Student: What kind of surface does this minibinder cover on its target, a putative amidase domain-containing protein?

Tutor: Mostly loops, with a few helix and strand residues. It mixes charged and small polar side chains with some hydrophobic ones.

Student: Here is the target sequence, which may be one domain of the protein: MIPKRFRPAAIAALTVAVASGGFFAYSANAVSGPAEADQATTETFARLADDVLSQRTQALVEGQTVRHGHGQGGKKKARMSDGLKKDQDAAIQSLRDRKTRLAQLGEVYSGADTKVTVDRATVTGGKATVQVTEQTTLTYKKVHGDEPSTTDFKTRYELSLTSRKGGDWELQTIKSQENGPVAVNEPVAAKAAVVTDDGNQYPDGTPASTTYPATAKPKTLTGGAYNYTAMAQYAEKYWSNYNPAYRKFSGNGGDCTNFISQALNAGGWKPVPGTSTDYRNWWYDGTRQSDSWVGANEWAWFTLSNQRAANLANVYQLDVGDILQADFNRDGSKDHSMMVTYRSRAGMPYLTYHSTNTYRKSLASILASYPNARYFAYRT

And here is the starting binder: MNLDDVDFPSELFKLYRRARRKVRAAGGDPDSDAAREFFFRAVAEVKGPEFLTLPLEERRRYLRENG

Computed backbone of the complex, before any changes:
């Protein structure tokens, strides 16, 4: 300190721990509370998220430029930390590899339309935490007469940012808040295996082959015991929203089975009442549910023991109202449940599911994202 | 037990259901506080013993944030 008067706060940058740092270090959290970002700052965050996510989507798309509402007025690429740049480069390479696997399965995306919405943005002392929702429509390049032309998904992200001089922001992280299978524009991260074996024998399914093509007799969709058209209509109505008559399992792979249980019930699957932890029961009562209603493994045990479905030998045999389950990390435990809501005349099943909220994603897109997963196919 | 409102990572949610089945098989109530403590011990076996040193609200936050 060169000035004649000494102030404890005068050397905050060097002596934050000494002069100003002592009382400012402890008081910084007490003075700088979270505040909602203003509209201009919120728009900046939306543009930064849109730029990062659109770069990933562009790695999958073969022709037309990815269209998006943000970033069109801005010429700059998103400013990213060095660590995030490295992760983004690795993500883009992984997605180029996925694009190659998609093409080997006969699938190409010819375009995309991306919308990014900021759900919440808070600023604390030069840092921001931002929650966004991406909604992306991918256009399938090869369309036969009856095939879907598009697929949609919604993915929630949390961003962390730091402010820079001149009102600029640097993106530090962008993390998916979904815990199910990744959207097709996301890199796959390794998951740790979790032991779920309790020492008992359960009626497990038999893994299905993924070799294309596989011959299947067409399913009769209406007029029998179940209405498979109603199942698909339910799933396609609620794919991006949640039916308020049911609990939402918003955090974690738990909603995927809850969702397909709702769709199966809408098509006439009747509850089996009883103890919630007994997989032979299957029910929802407005406040509680059986484990088989929400658990991927328990659903399979119920379904096979109750003869509500049979194993199919091949995933390409799936038809409307049928269920696909996956063990993505091969830990012996099923991770996810998905419903087929459309099947083309060429024999391609299309899946609609929660966690990530997804509409009419082709089976090829699942297989290209998770080529080493173990799959189980159930004729309902 | 009030863990039904916690958004688990999918792997921990599987462990939660397994713990409930084991408690029931032993003749206990899977919805009891004892069942919750049994589940917390199972989490500690996977994530490390320091998990059990956390207060309950910190354990709930940890479960939301960690798979």
């Amino acid at each position: 300190m060169i000035p004649k008067r000494f102030r404890p706060a005068a050397i905050a940058a060097l002596t934050v721990a000494v002069a100003s740092g002592g009382f400012f270090a402890y008081s910084a959290n007490a003075v700088s509370g979270p505040a909602e970002a203003d509209q201009a700052t919120t728009e900046t965050f939306a543009r930064l998220a849109d730029d990062v996510l659109s770069q990933r989507t562009q790695a999958l798309v073969e022709g037309q430029t990815v269209r998006h509402g943000h970033g069109q007025g801005g010429k700059k690429k998103a400013r990213m930390s060095d660590g995030l740049k490295k992760d983004q480069d690795a993500a883009i390479q992984s997605l180029r590899d996925r694009k190659t696997r998609l093409a080997q399965l006969g699938e190409v995306y010819s375009g995309a339309d991306t919308k990014v919405t900021v759900d919440r943005a808070t600023v604390t002392g030069g840092k921001a935490t931002v929650q966004v929702t991406e909604q992306t429509t991918l256009t399938y390049k090869k369309v036969h007469g009856d095939e879907p032309s598009t697929t949609d998904f919604k993915t929630r992200y949390e961003l962390s940012l730091t402010s820079r001089k001149g009102g600029d922001w640097e993106l530090q992280t962008i993390k998916s808040q979904e815990n199910g299978p990744v959207a097709v524009n996301e890199p796959v991260a390794a998951k740790a295996a979790v032991v779920t074996d309790d020492g008992n024998q359960y009626p497990d399914g038999t893994p299905a082959s993924t070799t294309y093509p596989a011959t299947a007799k067409p399913k009769t969709l209406t007029g029998g015991a179940y209405n498979y058209t109603a199942m698909a209509q339910y799933a396609e109505k609620y794919w991006s929203n949640y039916n308020p008559a049911y609990r939402k399992f918003s955090g974690n792979g738990g909603d995927c089975t809850n969702f397909i249980s709702q769709a199966l019930n809408a098509g006439g699957w009747k509850p089996v009442p009883g103890t919630s932890t007994d997989y032979r029961n299957w029910w929802y009562d407005g406040t509680r549910q059986s484990d088989s209603w929400v658990g991927a493994n328990e659903w399979a045990w119920f379904t096979l023991s109750n003869q509500r479905a049979a194993n199919l030998a091949n995933v390409y045999q799936l038809d409307v109202g049928d269920i696909l389950q996956a063990d993505f990390n091969r830990d012996g435990s099923k991770d996810h449940s998905m419903m087929v809501t459309y099947r083309s005349r060429a024999g391609m099943p299309y899946l609609t599911y929660h966690s990530t909220n997804t509409y009419r994603k082709s089976l090829a897109s699942i297989l290209a994202s998770y080529p080493n997963a173990r799959y189980f196919a159930y004729r309902t | 037990m009030n863990l039904d409102d916690v958004d688990f990572p999918s792997e921990l949610f599987k462990l939660y259901r397994r713990a409930r089945r084991k408690v029931r098989a032993a003749g206990g109530d899977p919805d009891s506080d004892a069942a919750r403590e049994f589940f917390f011990r199972a989490v500690a076996e996977v994530k490390g013993p320091e998990f059990l040193t956390l207060p309950l609200e910190e354990r709930r936050r940890y479960l939301r944030e960690n798979g």

What are we comparing?

Tutor: Each mutant against the parent, meaning the best design so far. All structures and binding outcomes here are computed predictions, not measurements.

Student: Does D7F undermine what the parent already does well against the target?

Tutor: Yes, it undermines predicted binding. The binder's loop residue Asp7 rests against target Ser250 and hydrogen-bonds to it and to the Gly251 backbone. A phenylalanine side chain cannot make those bonds, which may be why this mutant has no reliable placement on the target.

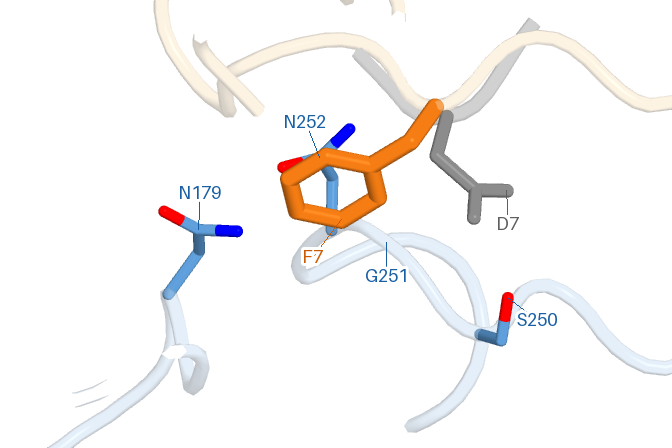
D7F laid onto the parent's pose near target Asn179, Ser250 and Gly251, with the old side chain gray, the new one orange and target residues blue. Only one of the repeated predictions is pictured each time, with dashes for its possible hydrogen bonds; only those that persist from model to model count as bonds in the text.

Student: Is the mutant with F8I, E11W, R18K and R24L better, worse or the same?

Tutor: Worse, by prediction. On the parent's first helix, Glu11 touches target Val194, Arg18 hydrogen-bonds to the backbone of target Asp197, and Arg24 to target Thr277. Shortening both arginines could cost those bonds, but the mutant's position is uncertain and no single mutation can be blamed.

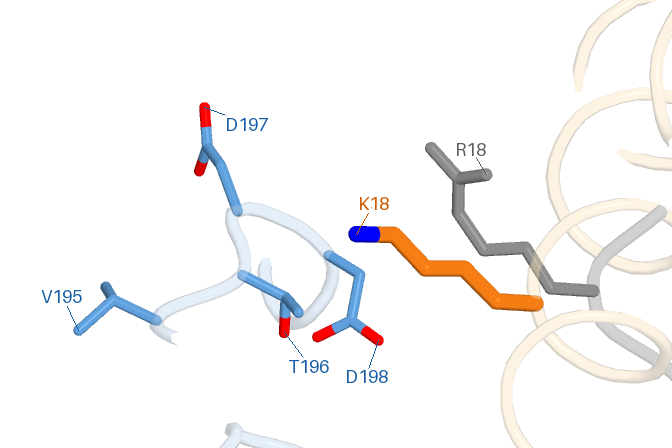
R18K beside target Val195, Thr196, Asp197 and Asp198.

Student: Do D4R, E11W, K14R and R24L make a stronger or weaker binder?

Tutor: A weaker one is predicted, with no settled pose. Binder Lys14 forms a salt bridge with target Asp335 and hydrogen-bonds to Ser333 and the Lys334 backbone. Arginine keeps the charge, but its broad, flat tip may fit that arrangement poorly. The other mutations could matter just as much.

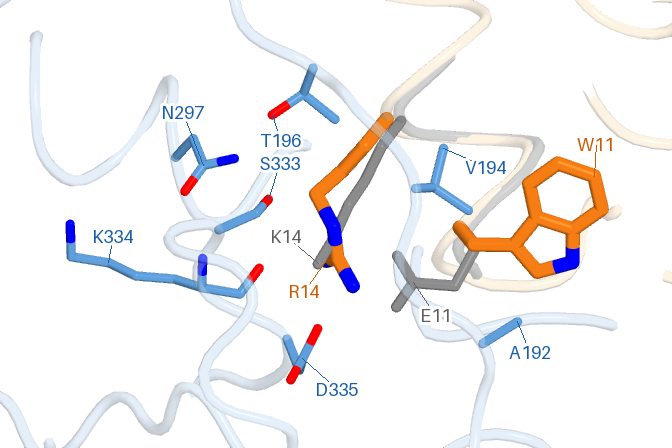
K14R and E11W overlaid on the parent's pose, near target Val194, Ser333 and Asp335.

Student: Does D7K undercut the parent?

Tutor: Yes, it is expected to bind less well, and its new contacts are unclear. Lysine reverses the charge and, like phenylalanine, cannot accept hydrogen bonds with its side chain. This parent may depend on the links from its Asp7 to target Ser250 and Gly251.

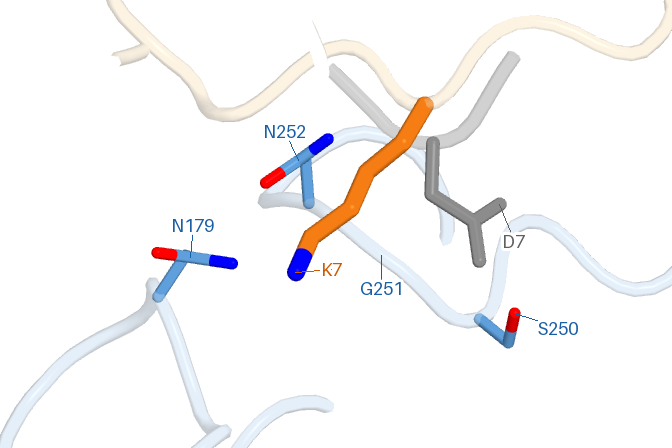
D7K overlaid on the parent's pose, near target Ser250, Gly251 and Asn252.

Student: Is F8V better, worse or the same for binding?

Tutor: Worse in the prediction, with no dependable pose. The binder's loop residue Phe8 only grazes target Asn252, so the contacts don't explain the loss.

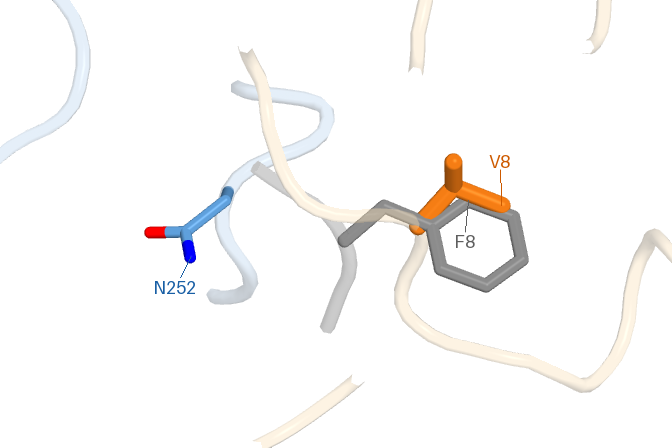
F8V beside target Asn252.

Student: Is E11V a stronger or weaker binder than the parent?

Tutor: Neither, it is predicted to be about on par. Binder Glu11 lies against target Val194, close to the like charges of Asp331 and Asp335. Valine keeps the Val194 contact without the charge. The pose shifts, and binder Arg21 gains a hydrogen bond to target Tyr202. These changes look helpful but bring no clear gain, so the parent stays.

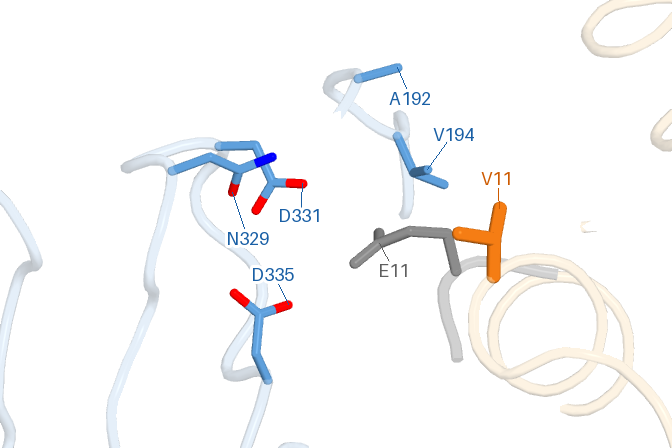
E11V near target Val194, Asp331 and Asp335.

Student: Does D4R undermine the parent's hold?

Tutor: Yes, modelled binding declines and the placement becomes uncertain. Binder Asp4, in a loop, hydrogen-bonds through its backbone to target Arg247. Arginine could in principle keep that bond, but it may bring a repelling positive charge near Arg247.

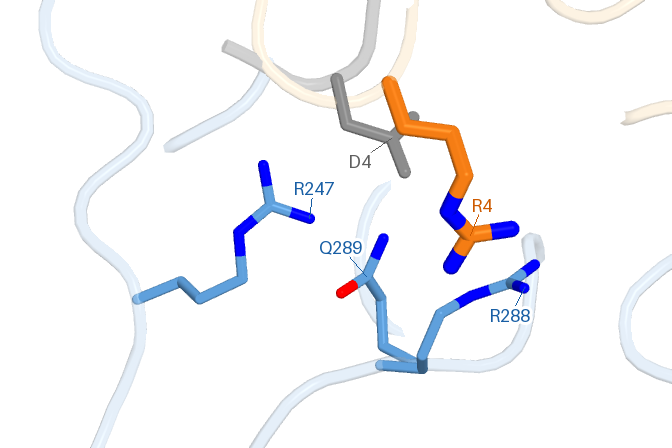
D4R overlaid on the parent's pose, near target Arg247, Arg288 and Gln289.

Student: With E11Y, K14R, D31R and A35E together, is binding better, worse or the same?

Tutor: Worse, as computed, and without a trustworthy pose. In the parent, loop residue Asp31 just brushes target Arg288, and Ala35 on the second helix has no lasting target contact. Repulsion between the new Arg31 and target Arg288 is plausible, as is disruption of the bonds from binder Lys14, but the effects can't be separated.

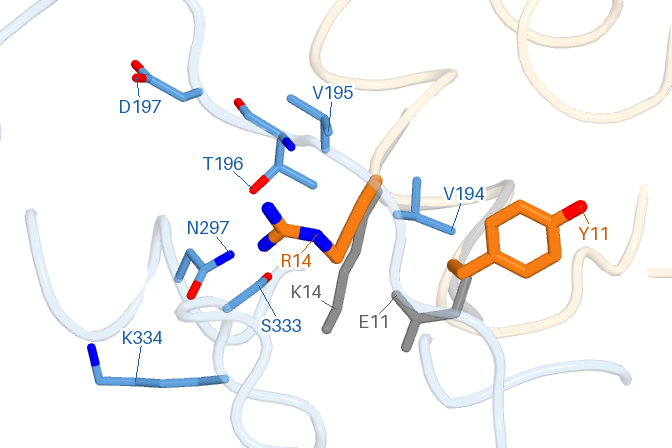
K14R and E11Y overlaid on the parent's pose, near target Val194, Thr196 and Ser333.

Student: Does R21Y bind more strongly or more weakly?

Tutor: More weakly, the prediction says. Arg21, on the binder's first helix, forms salt bridges with target Asp198 and Glu298 while lying against Trp301. Tyrosine could pack against a tryptophan but has no positive charge for the acids, which probably explains why no convincing pose emerges.

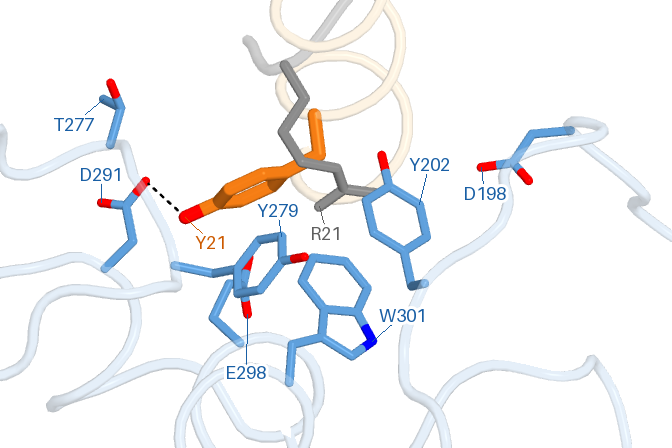
R21Y among target Asp198, Tyr202, Glu298 and Trp301.

Student: Do D4N, S10D, E11S and K14R undermine what the parent does well?

Tutor: Yes, predicted binding suffers, and the new contacts are unresolved. Ser10, on the binder's first helix, only skims target Asn179, Asn252 and Gly253, so it has little to lose. Replacing binder Lys14 is again a suspect, though only one of several.

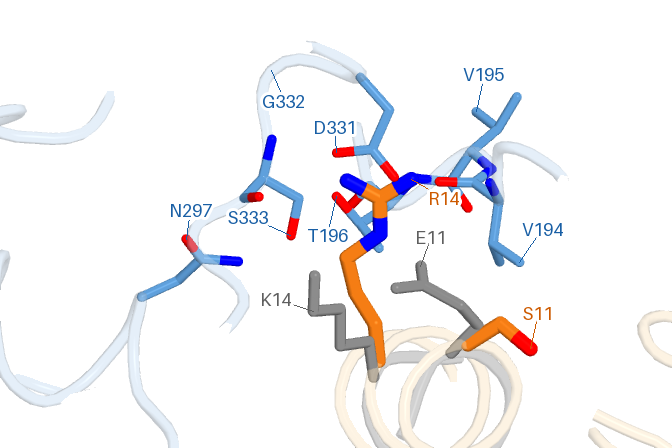
K14R and E11S overlaid on the parent's pose, near target Val194, Asp331 and Ser333.

Student: Is the combination of F8N, P9D, R17H and R21L better, worse or the same?

Tutor: It is predicted to be worse, with no clear docking position. Binder Phe8 and Pro9 hardly reach the target, whereas Arg17 and Arg21 both form salt bridges with target Glu298. Leucine at 21 lacks the charge, as tyrosine does, and that alone might account for the result.

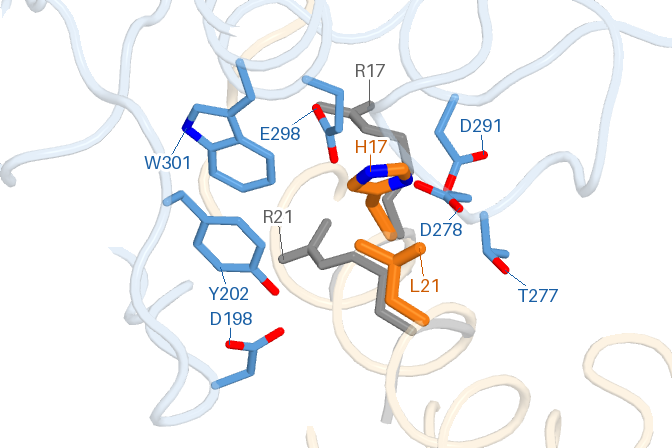
R21L and R17H overlaid on the parent's pose, near target Asp198, Asp291, Glu298 and Trp301.

Student: Is the mutant with D4S, K14R, R18E and P30D stronger or weaker?

Tutor: Weaker as modelled, and not reliably placed. Binder Arg18 contacts target Thr196 and the Asp197 backbone, so glutamate there would face an acidic stretch. The binder's loop residue Pro30 rests on target Thr277, a contact that aspartate may not preserve. Either could contribute, as could the other mutations.

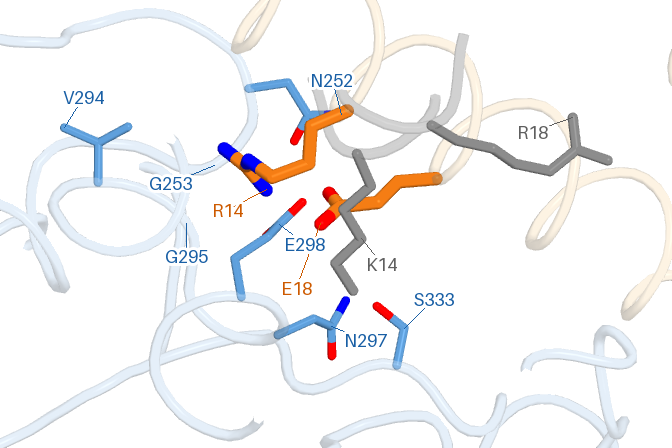
K14R and R18E, with target Val294, Asn297, Glu298 and Ser333.

Student: Does R17I undermine what the parent already does well?

Tutor: No, it builds on it, with far better predicted binding, and becomes the new parent. Arg17, on the binder's first helix, lies against target Asp291 and Glu298 and forms a salt bridge with the latter. Isoleucine gives up the bridge but still packs against both.

Elsewhere, binder Phe13 gains contact with target Gly253, binder Leu54 with target Phe6, and binder Arg21 hydrogen-bonds to target Tyr202. Binder Asp7 loses its hydrogen bond to target Ser250. A compact hydrophobic side chain may let the helix seat better, while avoiding the cost of stripping water from arginine.

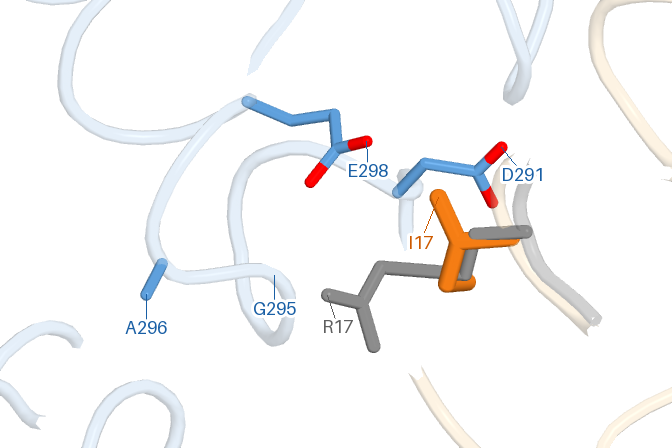
R17I beside target Asp291, Gly295, Ala296 and Glu298.

Student: Is R21M better, worse or the same, compared with this parent?

Tutor: Far worse, by prediction, with no credible pose. Binder Arg21 now engages target Asp198, Glu298, Tyr202 and Trp301. Methionine is long and flexible but uncharged, which suggests that packing alone cannot replace arginine's salt bridges and hydrogen bonding.

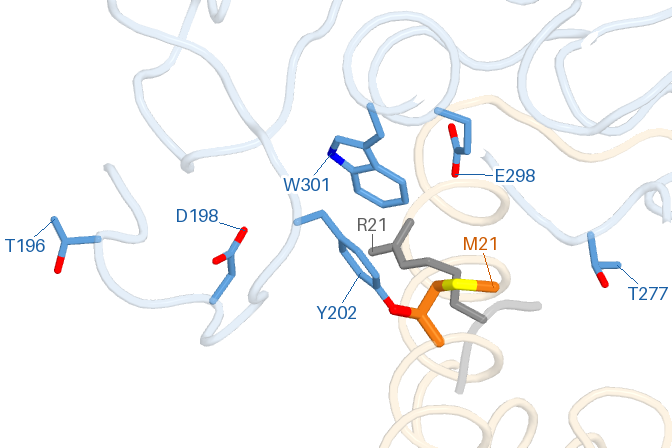
R21M among target Asp198, Tyr202, Glu298 and Trp301.

Student: Do N2D, D7F, F8I and S10Y give a stronger or weaker binder?

Tutor: Stronger, in the prediction, and all are carried forward. Where binder Ser10 made only glancing contacts, Tyr10 lies against target Asn179, Gly180, Pro181, Phe328 and Asp335, and its backbone hydrogen-bonds to Asn179. The ring plausibly fills space that serine leaves empty.

In the binder's loop, Phe7 trades aspartate's contact with target Ser250 for packing against Asn179 and Gly251. Binder Ile8 keeps the parent's backbone bond to target Gly253, adds one to Asn179 and rests on Asn252. Binder position 2 loses a faint touch on target Arg288.

The pose also shifts. Binder Leu3 and Phe13 gain contact with target Asn252, while Phe13 leaves target Phe249 and binder Glu11 stops packing against target Lys191 and Val194. No mutation earns the credit alone. D7F hurts the starting design, so its effect may depend on its neighbors, or on this parent having already lost the Ser250 hydrogen bond.

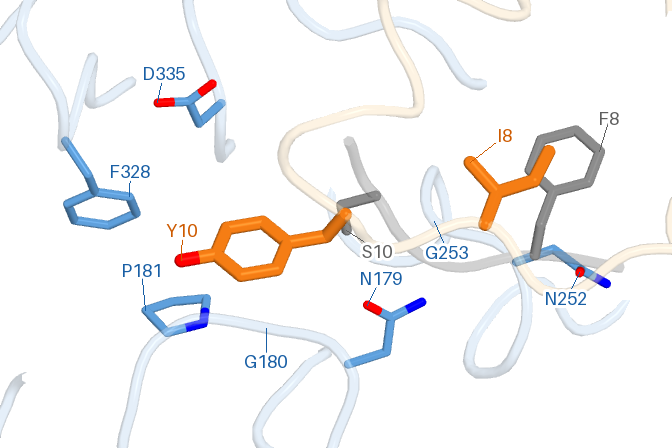
S10Y and F8I near target Asn179, Pro181, Asn252, Gly253 and Phe328.

Student: Which design ranks best overall?

Tutor: The one carrying N2D, D7F, F8I, S10Y and R17I. It is predicted to bind far better than the start, with a confidently modelled interface. Its sequence is: MDLDDVFIPYELFKLYIRARRKVRAAGGDPDSDAAREFFFRAVAEVKGPEFLTLPLEERRRYLRENG

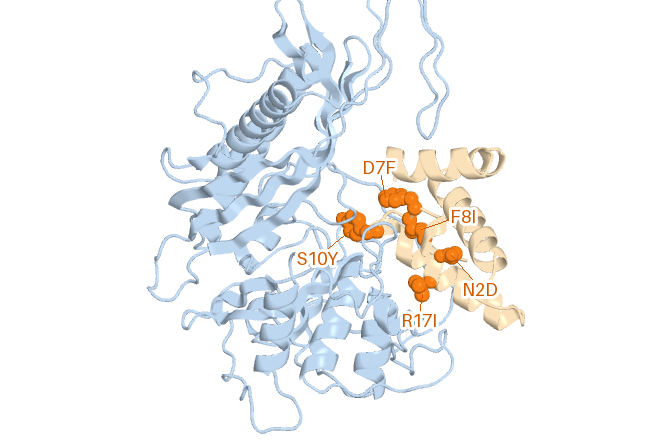
The whole final complex, with the target pale blue, the binder pale orange and side chains that differ from the start as orange spheres.

Student: So what does this target want from a binder?

Tutor: The predictions favor a first helix that offers positive charges to the target's acids. The clearest case is binder Arg21, meeting target Asp198, Glu298 and Trp301. Binder Lys14 pairs with target Asp331 and Asp335, binder Arg20 with target Asp291, and binder Arg18 lies along target Thr196 and Asp198, though no mutant tests these singly. At binder position 17, compact, hydrophobic isoleucine is strongly favored over arginine despite the nearby acids.

They also favor binder Phe7, Ile8 and Tyr10 as a group, which join Leu3 and Phe13 in covering the target loops around Asn179 and Asn252 with packing and backbone hydrogen bonds.

They argue against removing the charge at binder position 21, and against D4R, D7K, D7F or F8V alone in the starting loop. K14R, R24L, replacements of Arg18 and aromatics at 11 appear only in losing combinations, so the case for avoiding them is less certain.